# Mutating a minibinder against an MPN domain-containing protein

The target was an MPN domain-containing protein from Chloroflexota.

Target sequence: MQALEQEHLRVMLLDRRNRVMEIVDLYRGSVSSSQIRVGEIFREAVRKNASAIIVAHNHPSGDPTPSPDDVAVTRAILQAGKLLDVDVLDHLVIGQGCWVSLKERGLGFS

Starting binder sequence: MSKEDKEFVEEFEKVIEKFVRVIKKAKKKGDKESEELLRSVMDEVVASFLGEANEKEKKEMLKILEKLVKEIE

Computed backbone of the complex, before any changes:
């Protein structure tokens, strides 16, 4: 079995020049805990004084098609980022050899 | 408290102060939707810090919460 059964959430913390300061791996892979925790994303962003972030997670299926839940949580991340003065540049869904940008698709991003 | 314990509590305080400041702004604007979102995210941040904290750090963190959350009642 491939490691795709383990869902990983990663947050890229960026400085004012949009250079990667750090990549934080936020595990969410239990069967009962499928929701992205917006607070854990912004705990690290605020703690490290990041000016911008990129959020990425994989689908264990290998299919990068964003779910309705992915879109809803993206909106919450964007709202929180706006209020916290952290620029949310994108949310990427990673599949098997492929990926989808929610910003590029206009999903959750205005 | 050790130097590491003090640094952990200081980082917690800085993060919560940021949340309190932006919650105050949302309250001043009457933006209840933003206020509710920020409070929910702040609760998650607090839970994350408490899960990593030792007992000494927890005591100090709870004092900080009591003081700062009072500002946004």

All structures and binding outcomes here were computed from models of the complex, and none was measured.

## The binder's second helix

The first variant, V41E, was predicted to bind about as tightly as the template, meaning the best design so far (here, the starting binder). Neither could be placed reliably on the target, so swapping a nonpolar side chain for an acid in helix 2 revealed little about the position. The mutation was not kept.

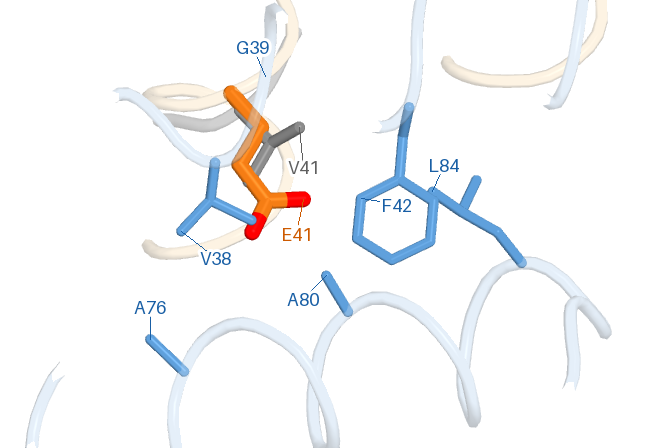
Binder mutation V41E near target V38, G39, F42, A76, A80 and L84, with the old side chain in gray, the new one in orange and target residues in blue. Each close-up shows one of several predicted models, with close polar atoms joined by dashes; the text goes by what most predictions agree on, which may be fewer bonds.

Predicted binding was impaired in the L37D/E52L variant. It traded a leucine for an acid at one helix 2 position and did the reverse at another. With no dependable binding mode before or after, there were no contacts to explain the drop, and the template stayed as it was.

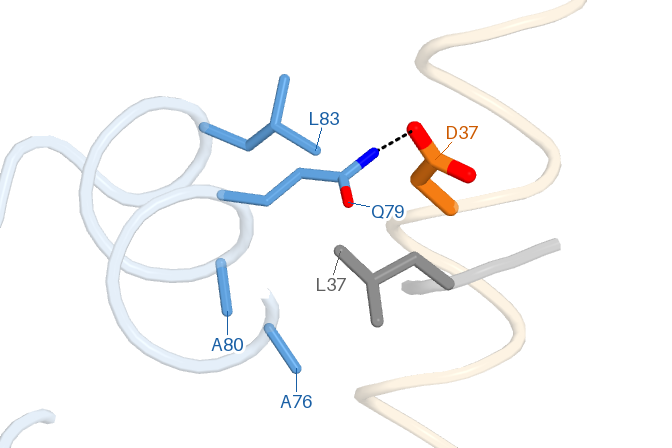
Binder mutation L37D, with target A76, Q79, A80 and L83.

Next came L37F, which greatly raised the predicted affinity. Where the leucine version had no settled position, the binder now docked with F37 against target A76, Q79, A80 and L83. Alanines leave room on a helix surface, and the broad phenyl ring probably covered this shallow, largely nonpolar patch better than leucine could. This variant became the template.

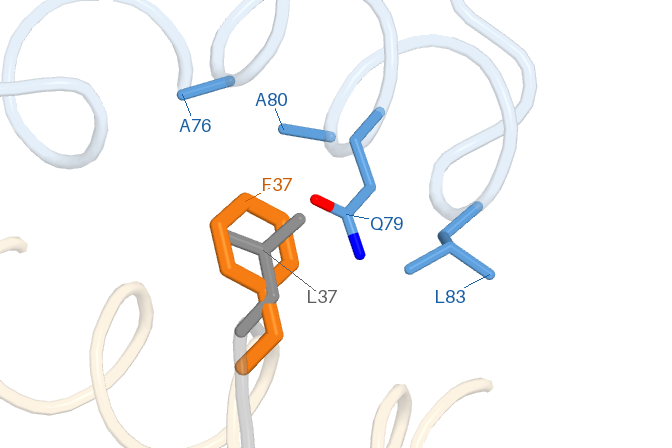
Binder mutation L37F, with target A76, Q79, A80 and L83.

With L38E and E44N, the binder appeared in the models to bind far less tightly, and its docking became uncertain. Binder L38 had rested on target L83 and L84, while binder E44 had lain against target G39 and hydrogen-bonded to the backbone of V38 and G39. A charge beside two leucines could be costly, and asparagine may have been too short to reach that backbone. Either could account for the loss.

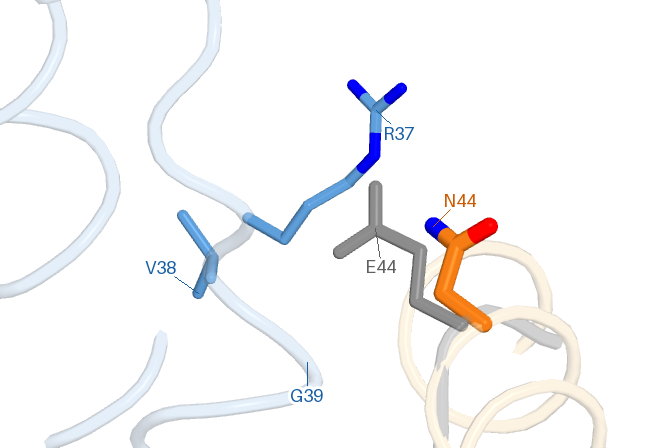
Binder mutation E44N, with the variant laid onto the earlier design's pose and target R37, V38 and G39 drawn.

Next to the template, the S34E/E52N variant was predicted to bind much worse. Binder S34 had touched target L83, and binder E52 had formed a salt bridge with target R43. The variant, which had no reliable placement, put a larger, charged residue by the leucine and removed the charge facing the arginine. Both are plausible liabilities, but this pair could not separate them.

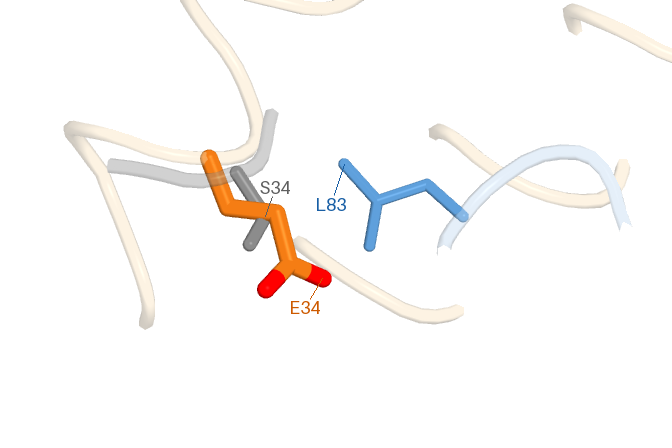
Binder mutation S34E, with target L83.

Between the template and the V45L/F49Y variant, the predictions favored the template by a wide margin. Binder V45 had sat against target G39 and R43, and binder F49 against R43. Both mutations added bulk, and a well-defined complex no longer emerged. Crowding is a reasonable guess, since a glycine lets a partner approach very close to the backbone, though the new tyrosine hydroxyl might also have mattered.

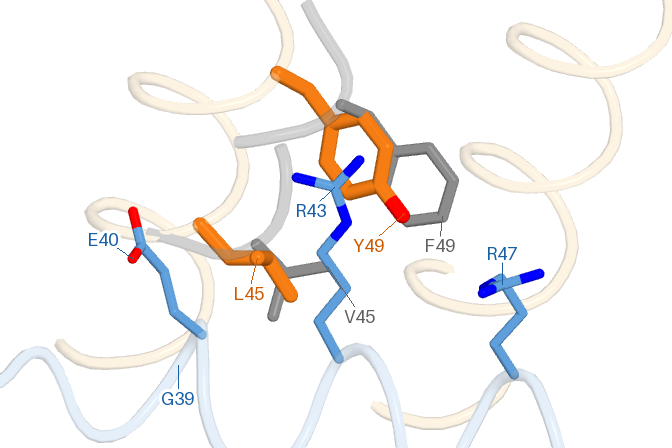
Binder mutations V45L and F49Y, with target G39, E40, R43 and R47.

## Around target R43 and A80

The E52D variant was predicted to bind more tightly than the template. Binder residue 52 formed a salt bridge with target R43 both before and after, so the contacts alone did not explain the gain. Aspartate is one methylene shorter than glutamate and may have held the charge at a better distance, with less flexibility to lose on binding. E52D was carried forward alongside L37F.

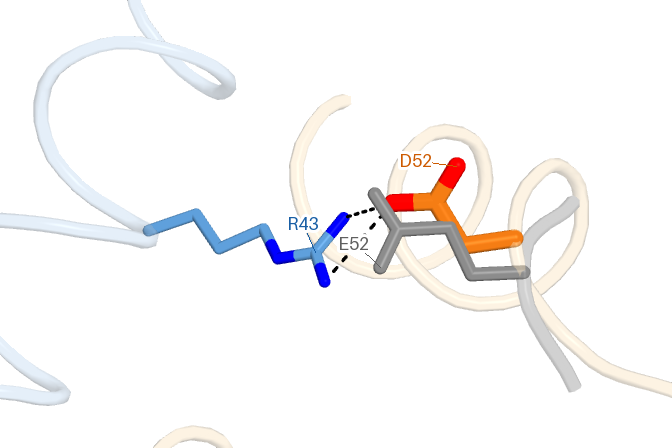
Binder mutation E52D, with target R43.

Modelled binding was severely impaired by D52L. Leucine cannot form the salt bridge that binder D52 had made with target R43, and the binder no longer settled convincingly on the target. As a single mutation, this was good evidence that the acid mattered. It also suggested that losing the charge had contributed to the earlier S34E/E52N result.

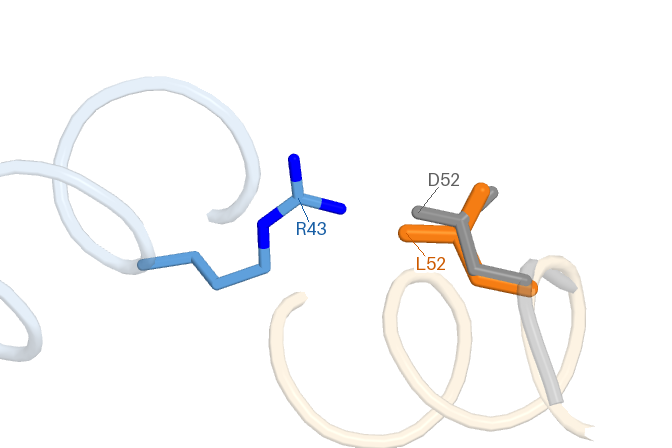
Binder mutation D52L, with target R43.

Combining F37Y with F49L lowered the predicted affinity. Binder Y37 hydrogen-bonded to the backbone of target A76 and still touched Q79 and A80, but lacked the phenylalanine's contact with L83. Binder L49 stayed against target R43, as F49 had. Elsewhere, binder F8 picked up target R47, while binder V41 lost target V38 and binder E44 lost target R37. The new hydrogen bond apparently did not make up for the altered packing, although neither mutation could be blamed individually.

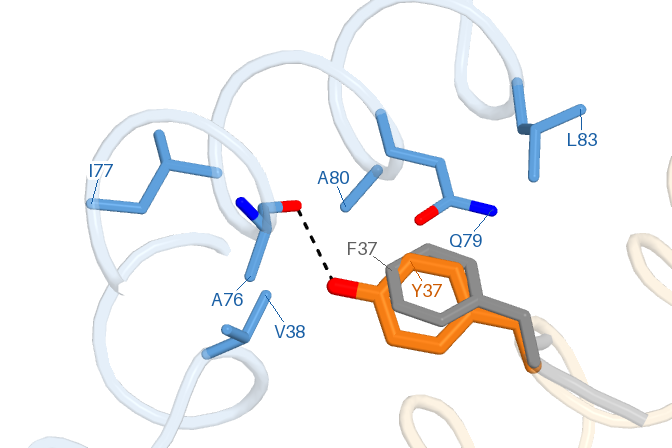
Binder mutation F37Y, with target V38, A76, I77, Q79, A80 and L83.

## Facing target V38, V46 and L84

With V41N, the modelled binder held the target far less tightly. Binder V41 had leaned on target V38. The asparagine touched both V38 and G39, but binder L38 lost its contact with target L84. A polar amide gives up its bonds to water when buried, and it probably got little back here. The earlier tie for V41E was no evidence that this site tolerates polarity, since that comparison involved no reliably docked binder.

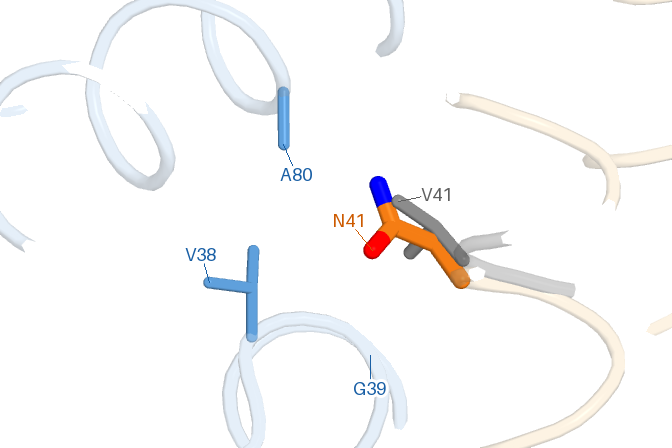
Binder mutation V41N, with target V38, G39 and A80.

The L38F variant was predicted to bind much worse than the template. Binder L38 had fitted against target L83 and L84, whereas the phenylalanine version could not be docked with any certainty. Both side chains are hydrophobic, so shape was the likely problem. The same substitution had helped one position earlier, but a rigid, flat ring may not nestle between two leucines as a branched chain does.

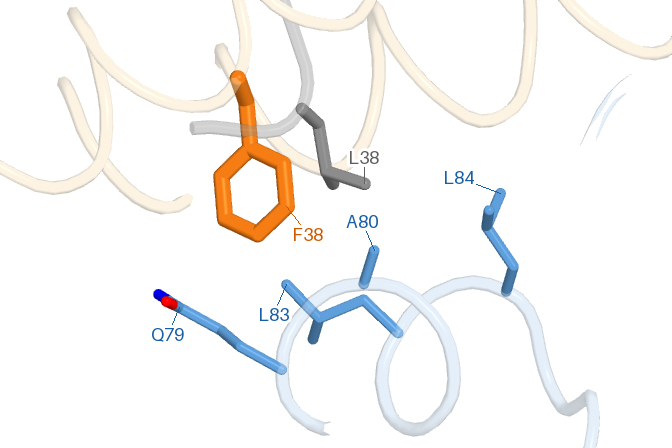
Binder mutation L38F, with target Q79, A80, L83 and L84.

Of the template and the V15A/V41A variant, the template was by far the better predicted binder. V15, on the binder's first helix, had contacted target V46 and R47, and binder V41 had contacted target V38. Trimming both to alanine left no clear binding mode. The smaller side chains presumably left gaps in the nonpolar contact surface, though the share due to each was unknown.

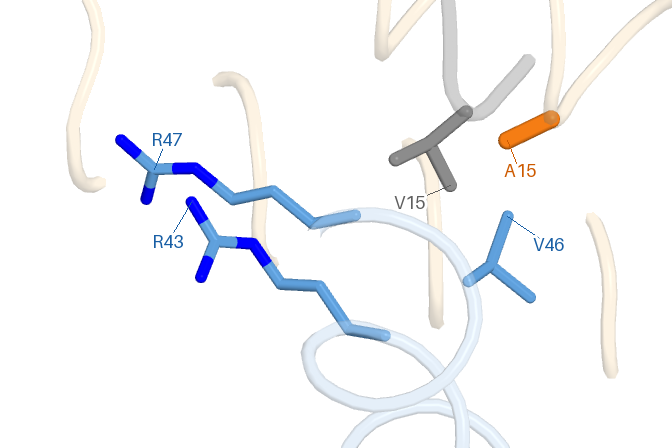
Binder mutation V15A, with target R43, V46 and R47.

The L38W variant was predicted to bind far less tightly than the template. Where the leucine had met target L83 and L84, the tryptophan lay on Q79, A80 and L83, and the whole binder shifted. Binder K18 and F19 gained contacts with target L83, and K18 formed a salt bridge with target D85. However, binder E11 lost target R47, and binder V15 lost both V46 and R47. The large ring seemed to fit only by pulling helix 1 away from those partners.

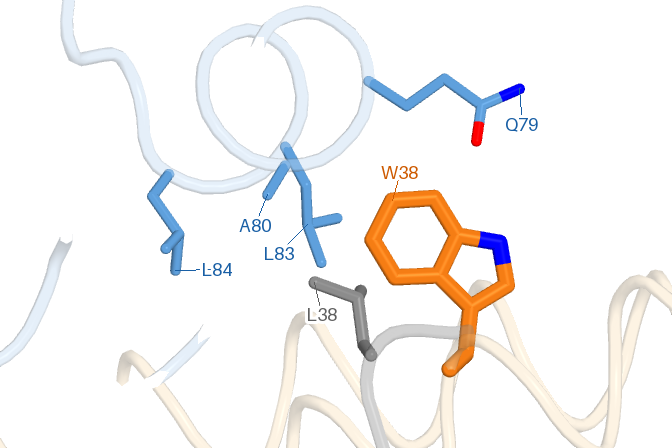
Binder mutation L38W, with target Q79, A80, L83 and L84.

Computed binding was strongly impaired in the F8Y/V15E variant, whose position on the target was uncertain. Binder F8 had only grazed target R43, while binder V15 had sat against target V46 and R47. A glutamate near an arginine may look attractive, but it would also bring a charge up to a valine. That made V15E the likelier culprit, although it was not tested alone.

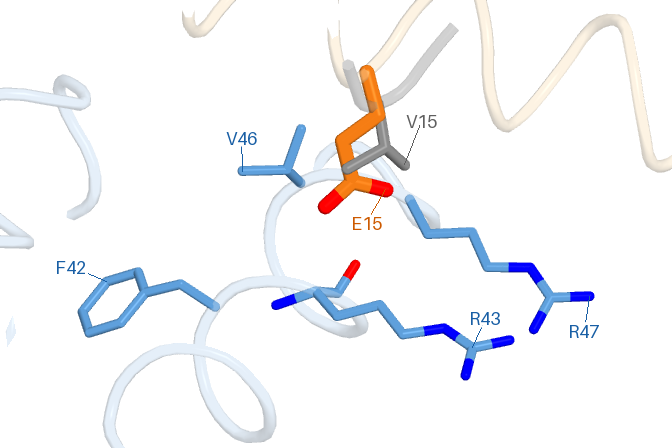
Binder mutation V15E, with target F42, R43, V46 and R47.

## Near target G39 and L83

E44T lowered the predicted affinity relative to the template. Binder E44 had contacted target R37 and G39 and hydrogen-bonded to the backbone of V38 and G39. Threonine instead touched target Q35 and I36 and bonded to the Q35 backbone, while binder S40 gained a hydrogen bond to Q35. Target V38 and G39 begin a helix, where free backbone NH groups suit a carboxylate. The short, neutral threonine probably could not replace that interaction.

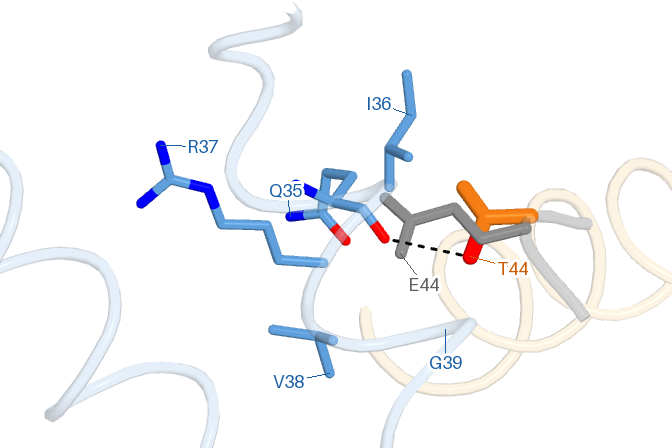
Binder mutation E44T, with target Q35, I36, R37, V38 and G39.

With F37W, the binder was expected to bind far less tightly. Binder F37 had covered target A76, Q79, A80 and L83, but with tryptophan no trustworthy complex was found. Given the leucine result, the patch seemed to have a narrow size preference, with leucine covering too little and the double ring too large or the wrong shape.

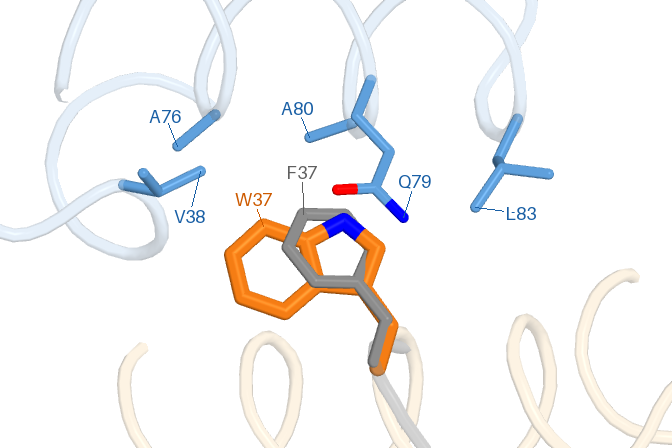
Binder mutation F37W, with target V38, A76, Q79, A80 and L83.

The V45A/E71Q variant was predicted to bind better than the template. Binder A45 kept the valine's contacts with target G39 and R43, while binder residue 71, in helix 3, had no consistent target contact in either form. Alanine favors helices and may have allowed a closer approach, which would fit the poor result for the V45L/F49Y pair. An indirect effect from removing the charge at 71 could not be excluded. Both mutations joined the template.

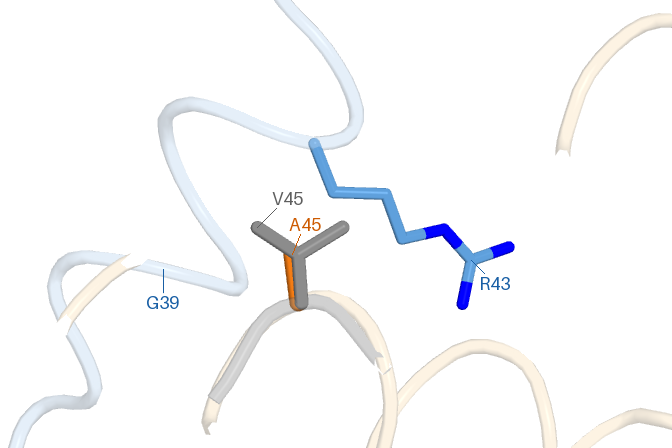
Binder mutation V45A, with target G39 and R43.

Between the template and the V22A/V46A variant, the stronger predicted binder was the variant. Binder residue 22 only brushed target L83 and L84, whether valine or alanine, and binder residue 46 stayed out of regular contact. The contacts therefore offered no explanation. Replacing beta-branched valines with alanine may have steadied the helices or adjusted how they fitted together. Both mutations were kept.

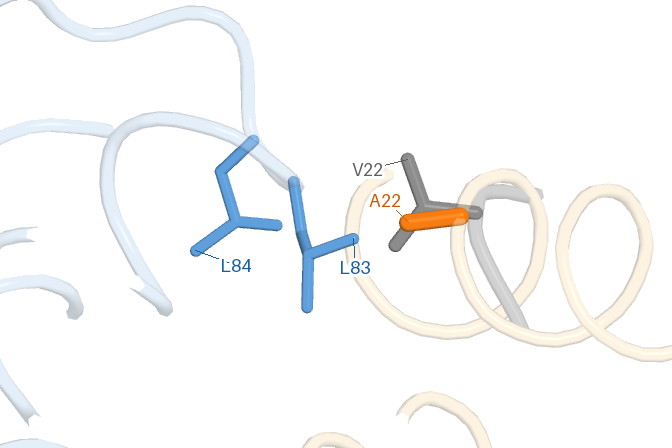
Binder mutation V22A, with target L83 and L84.

## The whole interface

The best design overall carried V22A, L37F, V45A, V46A, E52D and E71Q. It had a confidently modelled interface and was predicted to bind far better than the starting binder.

Final binder sequence: MSKEDKEFVEEFEKVIEKFVRAIKKAKKKGDKESEEFLRSVMDEAAASFLGDANEKEKKEMLKILEKLVKQIE

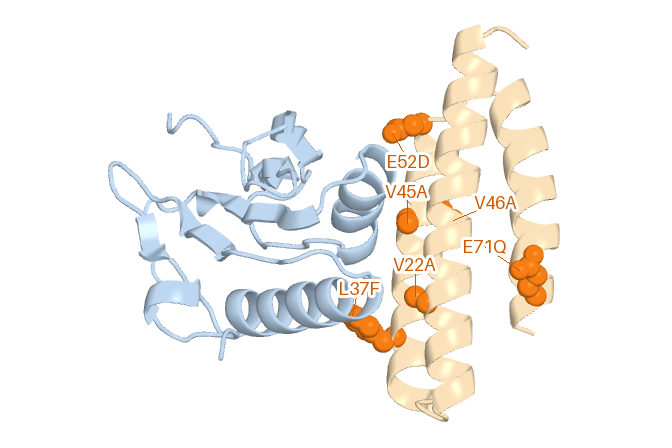
The final complex, with the target in pale blue, the binder in pale orange and side chains that differ from the start as orange spheres.

The predictions favored a closely fitted nonpolar center. That meant phenylalanine at binder position 37 over target A76, Q79, A80 and L83, leucine at 38 against target L83 and L84, and valine at 41 against target V38. Binder V15 extended this surface to target V46 and R47, and alanine at 45 suited the approach to target G39, although the evidence for both came from paired mutations.

Around that center, the models preferred glutamate at binder position 44 for the backbone of target V38 and G39, and an acid at 52 for target R43, with aspartate ahead of glutamate. Binder S48 also hydrogen-bonded to R43, and binder F49 lay against target R43 and R47. From helix 1, E11 formed a salt bridge with target R47, while K14 and K18 bonded to the backbone of target R47 and L84, respectively. E11, K14, K18 and S48 were never mutated, so their importance remained untested.

The predictions argued against tryptophan at binder position 37, aromatic rings at 38, a polar residue at 41, a short neutral residue at 44 and loss of the charge at 52. New contacts were a poor guide by themselves, since several variants gained a hydrogen bond or salt bridge and still had weaker predicted binding.